# Nanobody design against a Bacillota ParE-like toxin

The target is a type II toxin-antitoxin system ParE-like toxin domain-containing protein from Bacillota.

Target sequence: MMYKAVLLPRAEKQLRKLKDRGLIQEFRECLREICEQPSRKSKVGDLQGVWAHGFSYRGVSYRVAYFLDREKQTVYVIGLGSHEGFWEEIKRYLK

Starting nanobody, numbered sequentially: EVQLVESGGGVVQPGGSLRLSCVASRIGYRLLQMAWYRQTPGNQRDWLATILTGGYTEYADSVKGRFTVSRDNAKNTVYLQMNSLRPEDTALYYCRDKLNGYWGQGTLVTVSS

Predicted structure:
Amino acid sequence: MMYKAVLLPRAEKQLRKLKDRGLIQEFRECLREICEQPSRKSKVGDLQGVWAHGFSYRGVSYRVAYFLDREKQTVYVIGLGSHEGFWEEIKRYLK
Amino acid sequence: EVQLVESGGGVVQPGGSLRLSCVASRIGYRLLQMAWYRQTPGNQRDWLATILTGGYTEYADSVKGRFTVSRDNAKNTVYLQMNSLRPEDTALYYCRDKLNGYWGQGTLVTVSS
């Protein structure tokens, strides 16, 4: 059963700022994979309740961070990115 | 080891308003993914609203426009403002930590003419 994805405002803005069509397609595929099996992806160890899934594109590693609601079958996408400091930005958002 | 405690329930007339509060017992406990539910006798608990730590909110169609969920992180509290109450809103209201699975004990709201 496929989950619904909700892009939270920060994640939506991040996606809309991307210019590389191939990268945008990779993020869309990543979101599809998350929605197919969201509880089969990596938990972020020191960020209770945050999940992550990622991919590599042109030598760069990218991540998507999200909350999971199993009852409502919904994935709330918190943020996406590749840069060192991605997890620090996610931690700040969760504060 | 963490307790969620609801308060603010009571008896009101149709068209009235109530504000429910949900507080976590431990100072510093993070309210990352919180929700409000209600339950009538003989039925399962129905989801009403969700509030995430960044301020994102989501509502069931049955309460959209009448109920507002909010949070005060300094007081470690989540609120449910209920306006334009109807007799069918009569229920036991619960807050829930969706991340850790904790439920509060519930607060009763009765809307009667």

All structures and binding effects here are computed predictions, not measurements, and may be mistaken.

## Trial 1: Q33V+Y56L

Binder Gln33 (CDR1) hydrogen-bonds to the backbone of target Leu68, while binder Tyr56 (CDR2) lies against target Val6, Leu8 and Tyr76. On a quick pass, Q33V+Y56L seems to hurt predicted binding badly. No reliable complex emerges. Valine cannot make the side-chain hydrogen bond and leucine offers less surface than tyrosine, so either could be responsible.

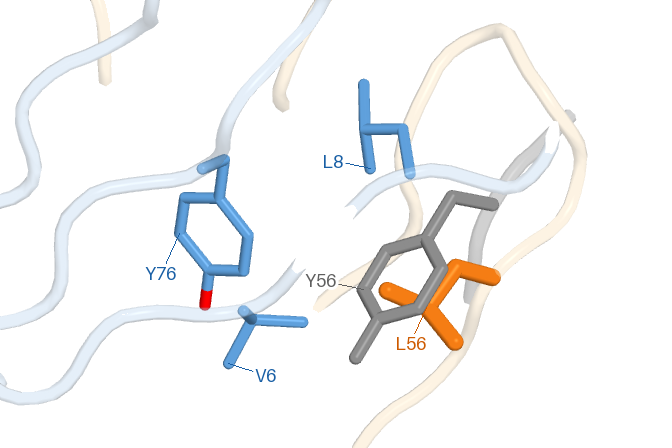
Y56L beside target Val6, Leu8 and Tyr76, with the old side chain gray, the new one orange and target residues blue. Throughout, dashed lines are the polar contacts of just the one model drawn; some don't hold up in repeat predictions, and the text doesn't count them.

## Trial 2: G54L+L99R

Binder Gly54 (CDR2) grazes target Tyr93, and binder Leu99 (CDR3) rests on target Gln48 and Gly49. Predicted affinity is sharply diminished versus the current lead, still the starting design. The binder's placement becomes uncertain. Leucine may restrict a loop that needs glycine's flexibility, or arginine's charge may fit poorly.

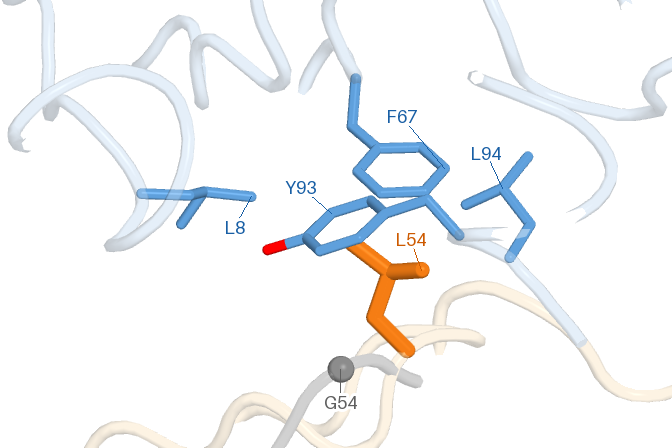
G54L with target Leu8, Phe67, Tyr93 and Leu94.

## Trial 3: L32F+T53M

Binder Leu32 (CDR1) touches target Phe67. Binder Thr53 (CDR2) meets target Phe67 and Leu94, hydrogen-bonding to the latter's backbone. For L32F+T53M, predicted binding is steady, and the lead stands. Phe32 turns to target Gln48 and Gly49, while Met53 keeps the packing without the hydrogen bond. Added contacts, including binder Leu52 with target Phe67, may offset that loss.

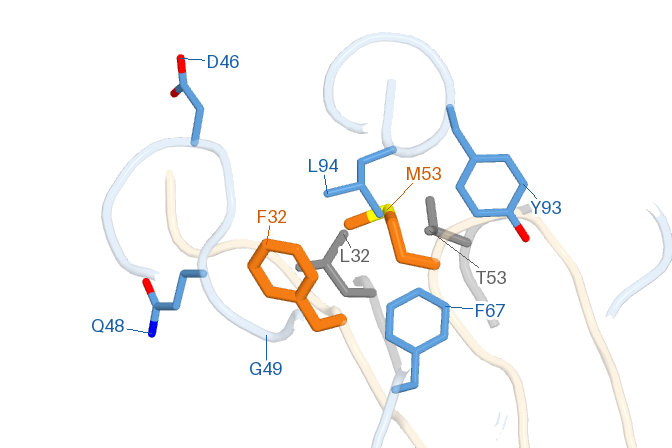
T53M and L32F near target Gln48, Gly49, Phe67 and Leu94.

## Trial 4: Q33F+G55D

Binder Gln33 bonds to the backbone of target Leu68, whereas binder Gly55 (CDR2) has no lasting target contact. Per the model, Q33F+G55D probably boosts affinity, and it becomes the current lead. Phe33 settles against target Phe67, Asp69 and Tyr76, and binder Leu52 replaces Leu32 against target Phe67. Asp55 stays unengaged, so aromatic packing is the likelier explanation, though the changes are not separated.

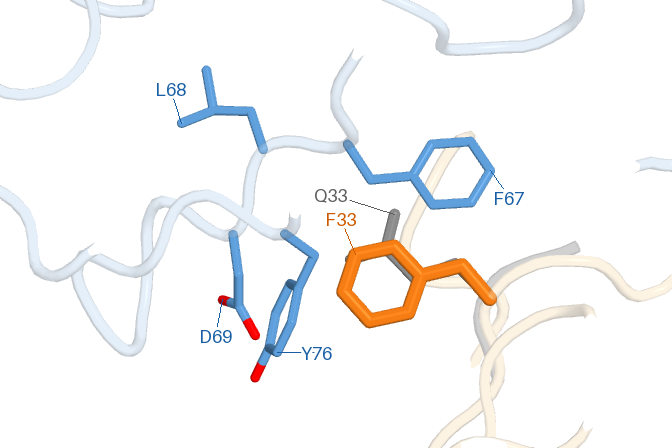
Q33F among target Phe67, Leu68, Asp69 and Tyr76.

## Trial 5: R30W+L99Q

Binder Arg30 (CDR1) hydrogen-bonds to the backbone of target Leu94, and binder Leu99 covers target Gln48, Gly49 and Phe67. The variant's predicted affinity matches the current lead's, so it is not adopted. Trp30 leans on target Lys95. Gln99 bonds to the backbone of target Gln48 and still meets Gly49 and Phe67, suggesting that a neutral polar side chain can serve here.

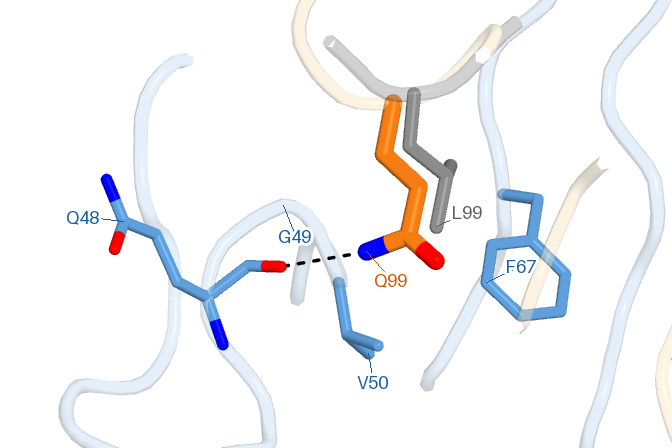
L99Q beside target Gln48, Gly49, Val50 and Phe67.

## Trial 6: T53Y+L99S+N100A

Binder Thr53 contacts target Phe67 and Leu94. In CDR3, Leu99 covers target Gln48, Gly49 and Phe67, and Asn100 brushes target Gln48. The changes leave the binder neither more nor less potent in predicted binding, and are dropped. Tyr53 spreads across target Tyr93, Leu94 and Lys95, bonding to the Lys95 backbone. This may compensate for Ser99 making only faint contact and Ala100 none that lasts.

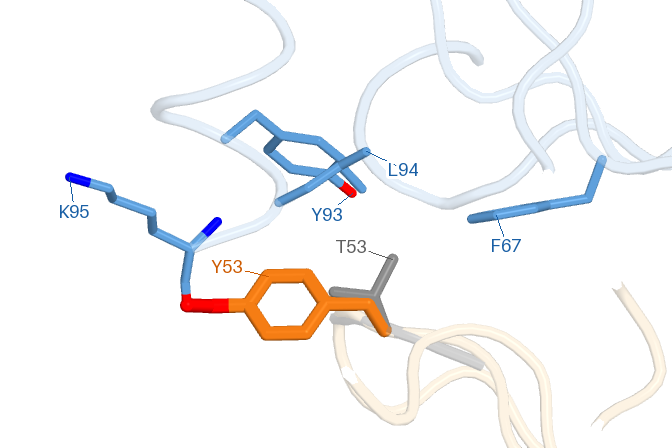
T53Y with target Phe67, Tyr93, Leu94 and Lys95.

## Trial 7: G54R+E58Q

Binder Gly54 skims target Tyr93. Binder Glu58 (CDR2) forms a salt bridge with target Lys72 and a hydrogen bond with target Tyr76. At first look, G54R+E58Q seems to hurt predicted binding. Gln58 keeps the hydrogen bond but, being neutral, loses the salt bridge. Arg54 gains a bond to the backbone of target Tyr93, apparently too little to repay the lost charge or loop flexibility.

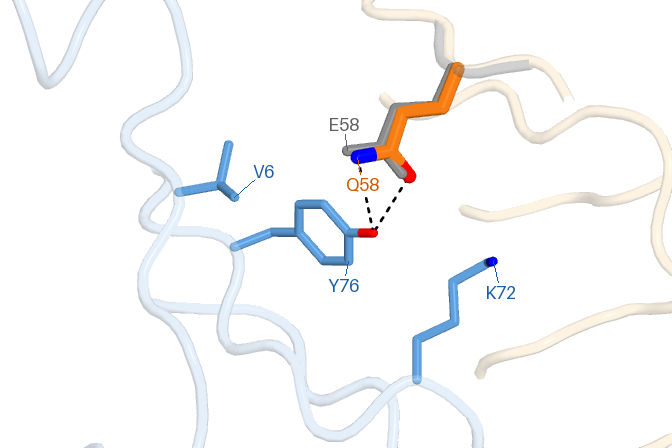
E58Q near target Val6, Lys72 and Tyr76.

## Trial 8: D97S+L99H

Binder Asp97 (CDR3) lightly touches target Gln48, while binder Leu99 sits against target Gln48, Gly49 and Phe67. Computed affinity is diminished versus the current lead. Ser97 disengages, and His99 only skims target Gln48 and Gly49. Similarly weak contact was tolerated with Ser99, so losing Asp97 may matter, or the earlier Tyr53 may have masked the cost.

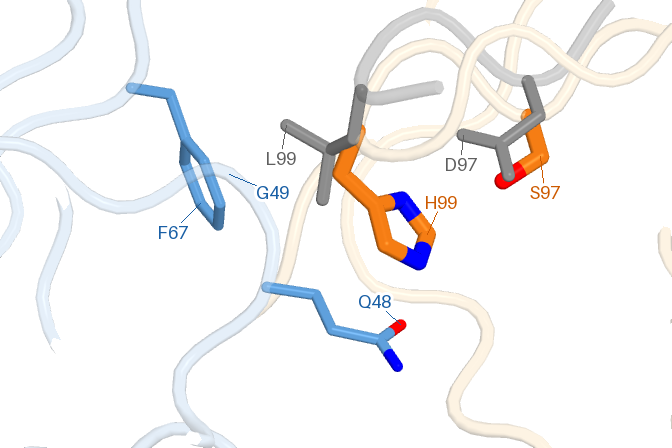
L99H and D97S beside target Gln48, Gly49 and Phe67.

## Trial 9: F33D+G54I

Binder Phe33 nestles against target Phe67, Asp69 and Tyr76, and binder Gly54 just reaches target Tyr93. For F33D+G54I, predicted binding is much lower. No dependable arrangement is found. Aspartate would remove the ring and put a negative charge near target Asp69, while branched isoleucine may strain CDR2.

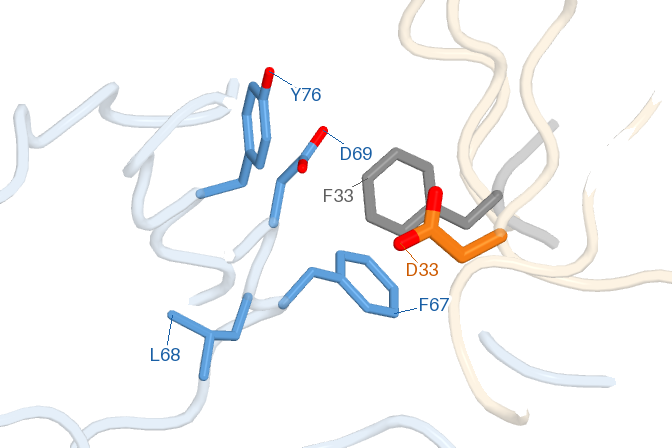
F33D among target Phe67, Leu68, Asp69 and Tyr76.

## Trial 10: R30T+K98W

Binder Arg30 bonds to the backbone of target Leu94, and binder Lys98 (CDR3) forms salt bridges with target Asp69 and Glu71. Per the model, R30T+K98W probably lowers affinity greatly. The complex cannot be placed with confidence. Since Arg30 was replaceable in trial 5, suspicion falls mainly on exchanging lysine's charge for a bulky neutral ring beside these acids.

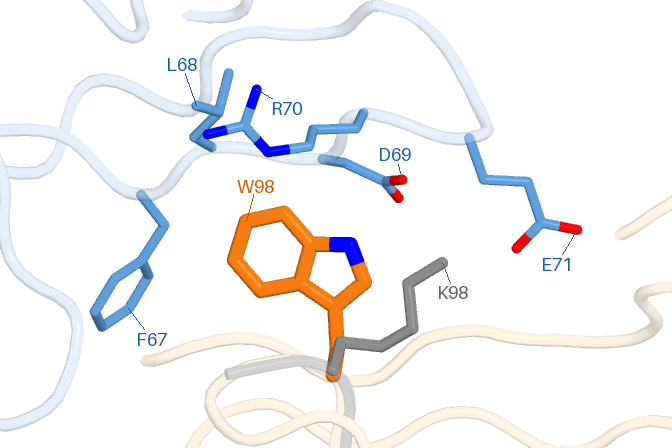
K98W laid onto the earlier design's pose, near target Phe67, Asp69 and Glu71.

## Trial 11: L32G+F33G+Y56R

Binder Leu32 grazes target Gln48, Phe67 and Leu94. Binder Phe33 contacts target Phe67, Asp69 and Tyr76, and binder Tyr56 spans target Val6, Leu8, Pro9 and Tyr76. The variant's predicted affinity decreases steeply relative to the current lead, with no trustworthy binding geometry. The glycines probably hollow out the interface, while arginine brings charge to a largely nonpolar patch.

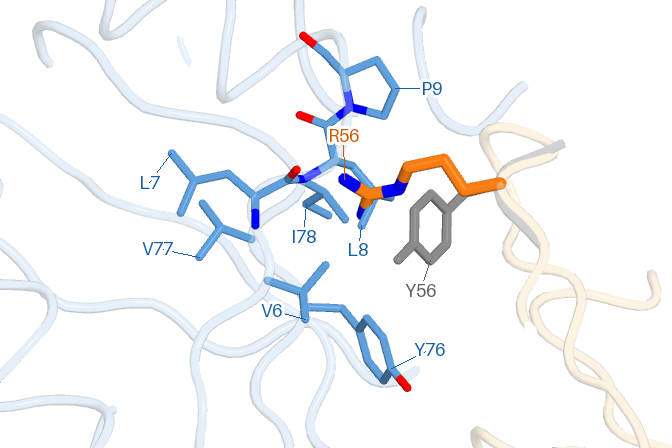
Y56R laid onto the earlier design's pose, by target Val6, Leu8, Pro9 and Tyr76.

## Trial 12: Y29F+L31I+N100Q

Binder Tyr29 (CDR1) and Asn100 each brush target Gln48, while binder Leu31 (CDR1) has no persistent target contact. Y29F+L31I+N100Q renders the binder more potent in predicted binding and becomes the current lead. The longer Gln100 rests against target Gln48, which binder Leu99 releases. Phe29 and Ile31 make no stable contact. Better reach or altered loop shape could contribute, but the contacts do not settle it.

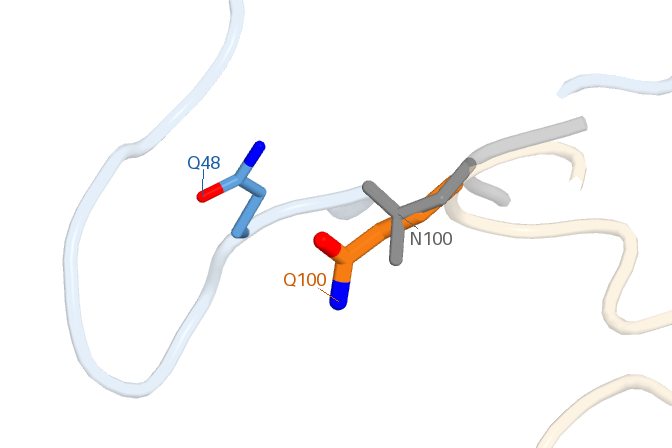
N100Q beside target Gln48.

## Trial 13: L32P+T53I

Binder Leu32 now lies against target Phe67 and Leu94, and binder Thr53 against target Tyr93 and Leu94. On a quick pass, L32P+T53I seems neutral for predicted binding, so the lead is unchanged. Pro32 and Ile53 keep the same partners, suggesting that both positions accept varied shapes.

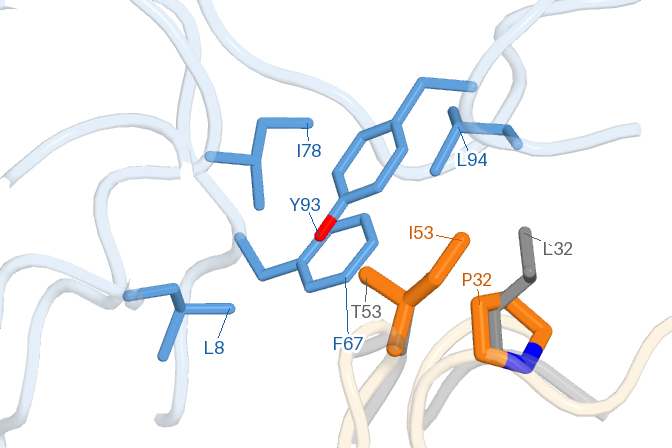
T53I and L32P near target Phe67, Tyr93 and Leu94.

## Trial 14: R30N+F33I

Binder Arg30 now touches target Lys95 and bonds to its backbone, while binder Phe33 meets target Phe67, Asp69 and Tyr76. Predicted affinity is greatly diminished versus the current lead. No convincing complex results. Isoleucine is hydrophobic but may not reproduce a flat ring's fit, and the shorter asparagine could also contribute.

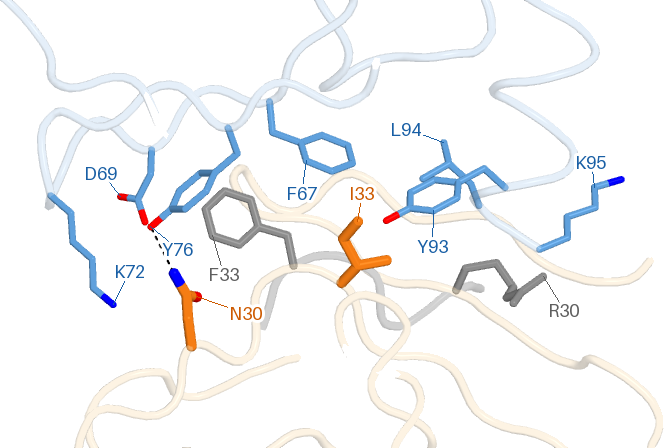
F33I and R30N with target Phe67, Asp69, Tyr76 and Lys95.

## Trial 15: F33M+L52T+Y56F

Binder Phe33 touches target Phe67, Asp69 and Tyr76. Binder Leu52 (CDR2) bridges target Leu8, Phe67 and Tyr76, and binder Tyr56 covers target Val6, Leu8 and Tyr76. For this combination, computed binding is far lower. Met33 and Phe56 retain their partners, but Thr52 only grazes target Leu8. Lost hydrophobic filling at position 52 is the most visible explanation, although the other changes may share the cost.

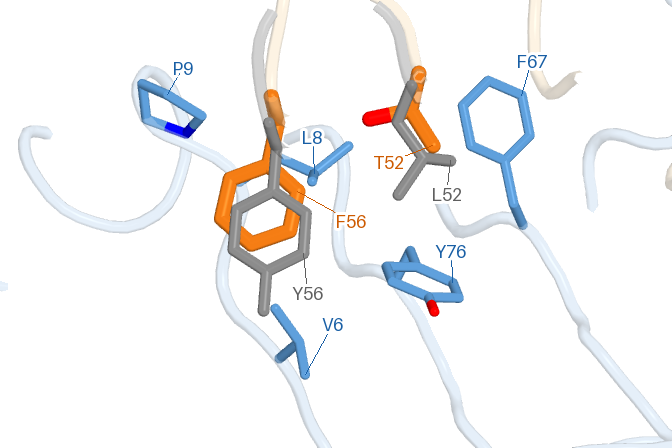
Y56F and L52T beside target Val6, Leu8, Phe67 and Tyr76.

## Trial 16: L32D+L52I

Binder Leu32 contacts target Phe67 and Leu94, and binder Leu52 contacts target Leu8, Phe67 and Tyr76. Per the model, L32D+L52I probably boosts affinity, making it the current lead. Both new residues keep those partners. Nearby, binder Thr53 leaves target Leu94, binder Asp55 meets target Pro9, and both hydrogen-bond to target Tyr93. A subtle reseating of CDR2 may explain the gain, which cannot be assigned to either change alone.

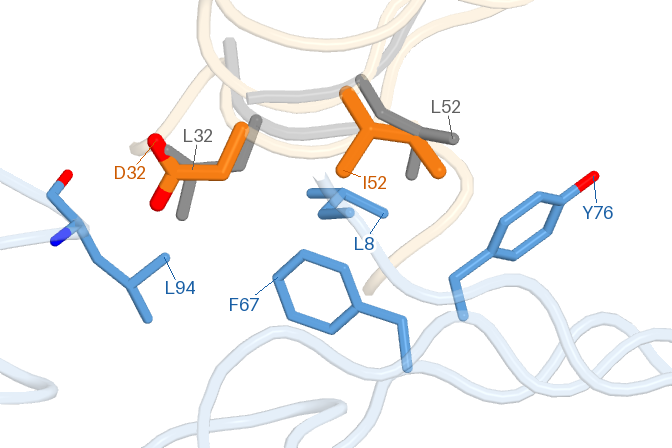
L52I and L32D near target Leu8, Phe67, Tyr76 and Leu94.

## Trial 17: D55G+Y56N+Q100L

Binder Asp55 touches target Pro9 and bonds to target Tyr93. Binder Tyr56 covers target Val6, Leu8 and Tyr76, and binder Gln100 meets target Gln48. The variant's predicted affinity decreases sharply relative to the current lead. Leu100 keeps its contact, but Gly55 only skims target Leu8 and Pro9, Asn56 disengages, and binder Thr53 loses target Tyr93. The damage therefore appears concentrated in CDR2.

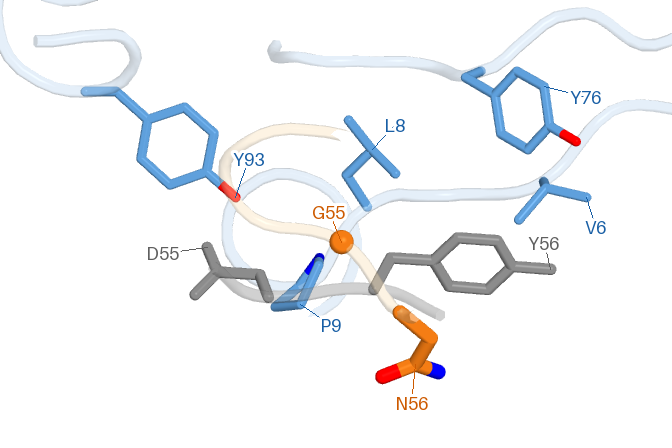
Y56N and D55G with target Val6, Leu8, Pro9, Tyr76 and Tyr93.

## Trial 18: I52L+Y56Q

Binder Ile52 sits against target Leu8, Phe67 and Tyr76, and binder Tyr56 against target Val6, Leu8 and Tyr76. I52L+Y56Q renders the binder much less potent in predicted binding. Its position on the target is unresolved. Leu52 served in earlier leads, so losing the aromatic surface of Tyr56 is the likelier cause.

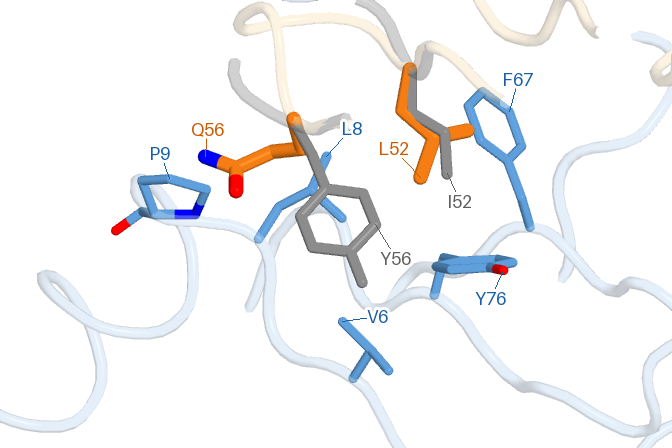
Y56Q and I52L laid onto the earlier design's pose, near target Val6, Leu8, Phe67 and Tyr76.

## Trial 19: T53L+E58I

Binder Thr53 touches and hydrogen-bonds to target Tyr93, and binder Glu58 does likewise with target Tyr76. At first look, T53L+E58I seems to hurt predicted binding severely. The binder adopts a different pose, with Leu53 on target Tyr76 and Ile58 on target Leu94. Neither side chain can hydrogen-bond. Position 53 accepted nonpolar residues in earlier leads, which points tentatively to the loss of Glu58.

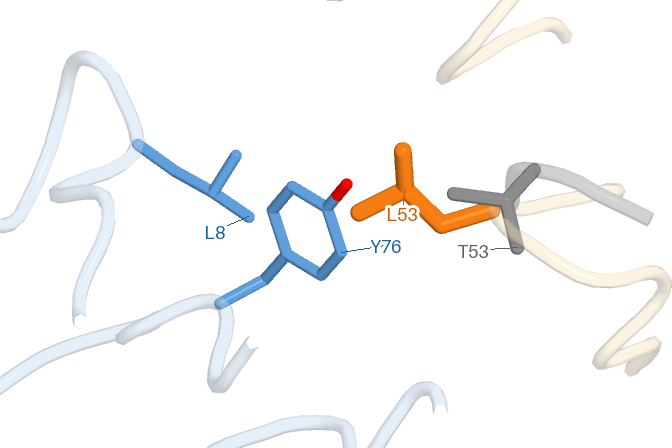
T53L with target Leu8 and Tyr76, the old binder laid onto the new pose.

## The resulting design

The best design is the lead from trial 16, carrying Y29F+L31I+L32D+Q33F+L52I+G55D+N100Q. It is predicted to bind far better than the start, and its modelled interface is confident.

Final sequence: EVQLVESGGGVVQPGGSLRLSCVASRIGFRIDFMAWYRQTPGNQRDWLATIITGDYTEYADSVKGRFTVSRDNAKNTVYLQMNSLRPEDTALYYCRDKLQGYWGQGTLVTVSS

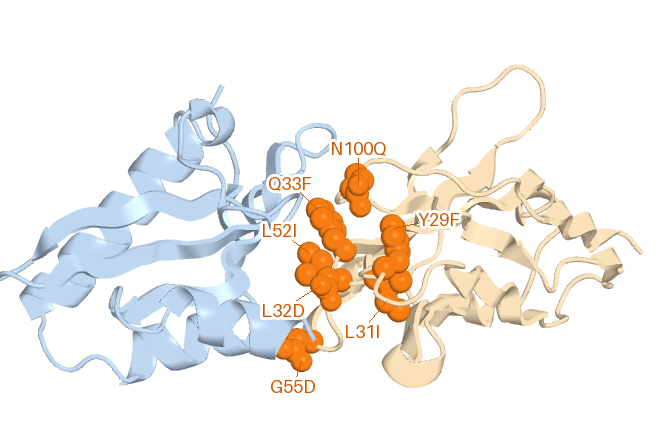
The whole final complex, with the target pale blue, the binder pale orange and side chains that differ from the start as orange spheres.

## What this target wants

The predictions favor close hydrophobic coverage of target Val6, Leu8, Phe67 and Tyr76. On the binder, that means phenylalanine at 33, isoleucine or leucine at 52, and tyrosine at 56. Every variant replacing Phe33 or Tyr56 fares much worse in the model, though always alongside other changes.

Around this core, they favor matched polar partners. Binder Arg96 and Lys98 supply positive charge to target Glu71, and Lys98 also to target Asp69. Binder Glu58 hydrogen-bonds to target Tyr76, and binder Thr53 and Asp55 to target Tyr93. The untested framework residues Tyr37 and Trp47 meet target Glu71 and Lys72, respectively. Binder positions 32, 53, 99 and 100 appear more accommodating, each accepting both polar and nonpolar side chains in some combination.

The predictions argue against small or charged replacements for the core aromatics, a small polar residue at binder position 52, bulk in place of binder Gly54, and removing the charge of binder Glu58 or Lys98. Because the changes come in groups, each of these cautions remains an inference.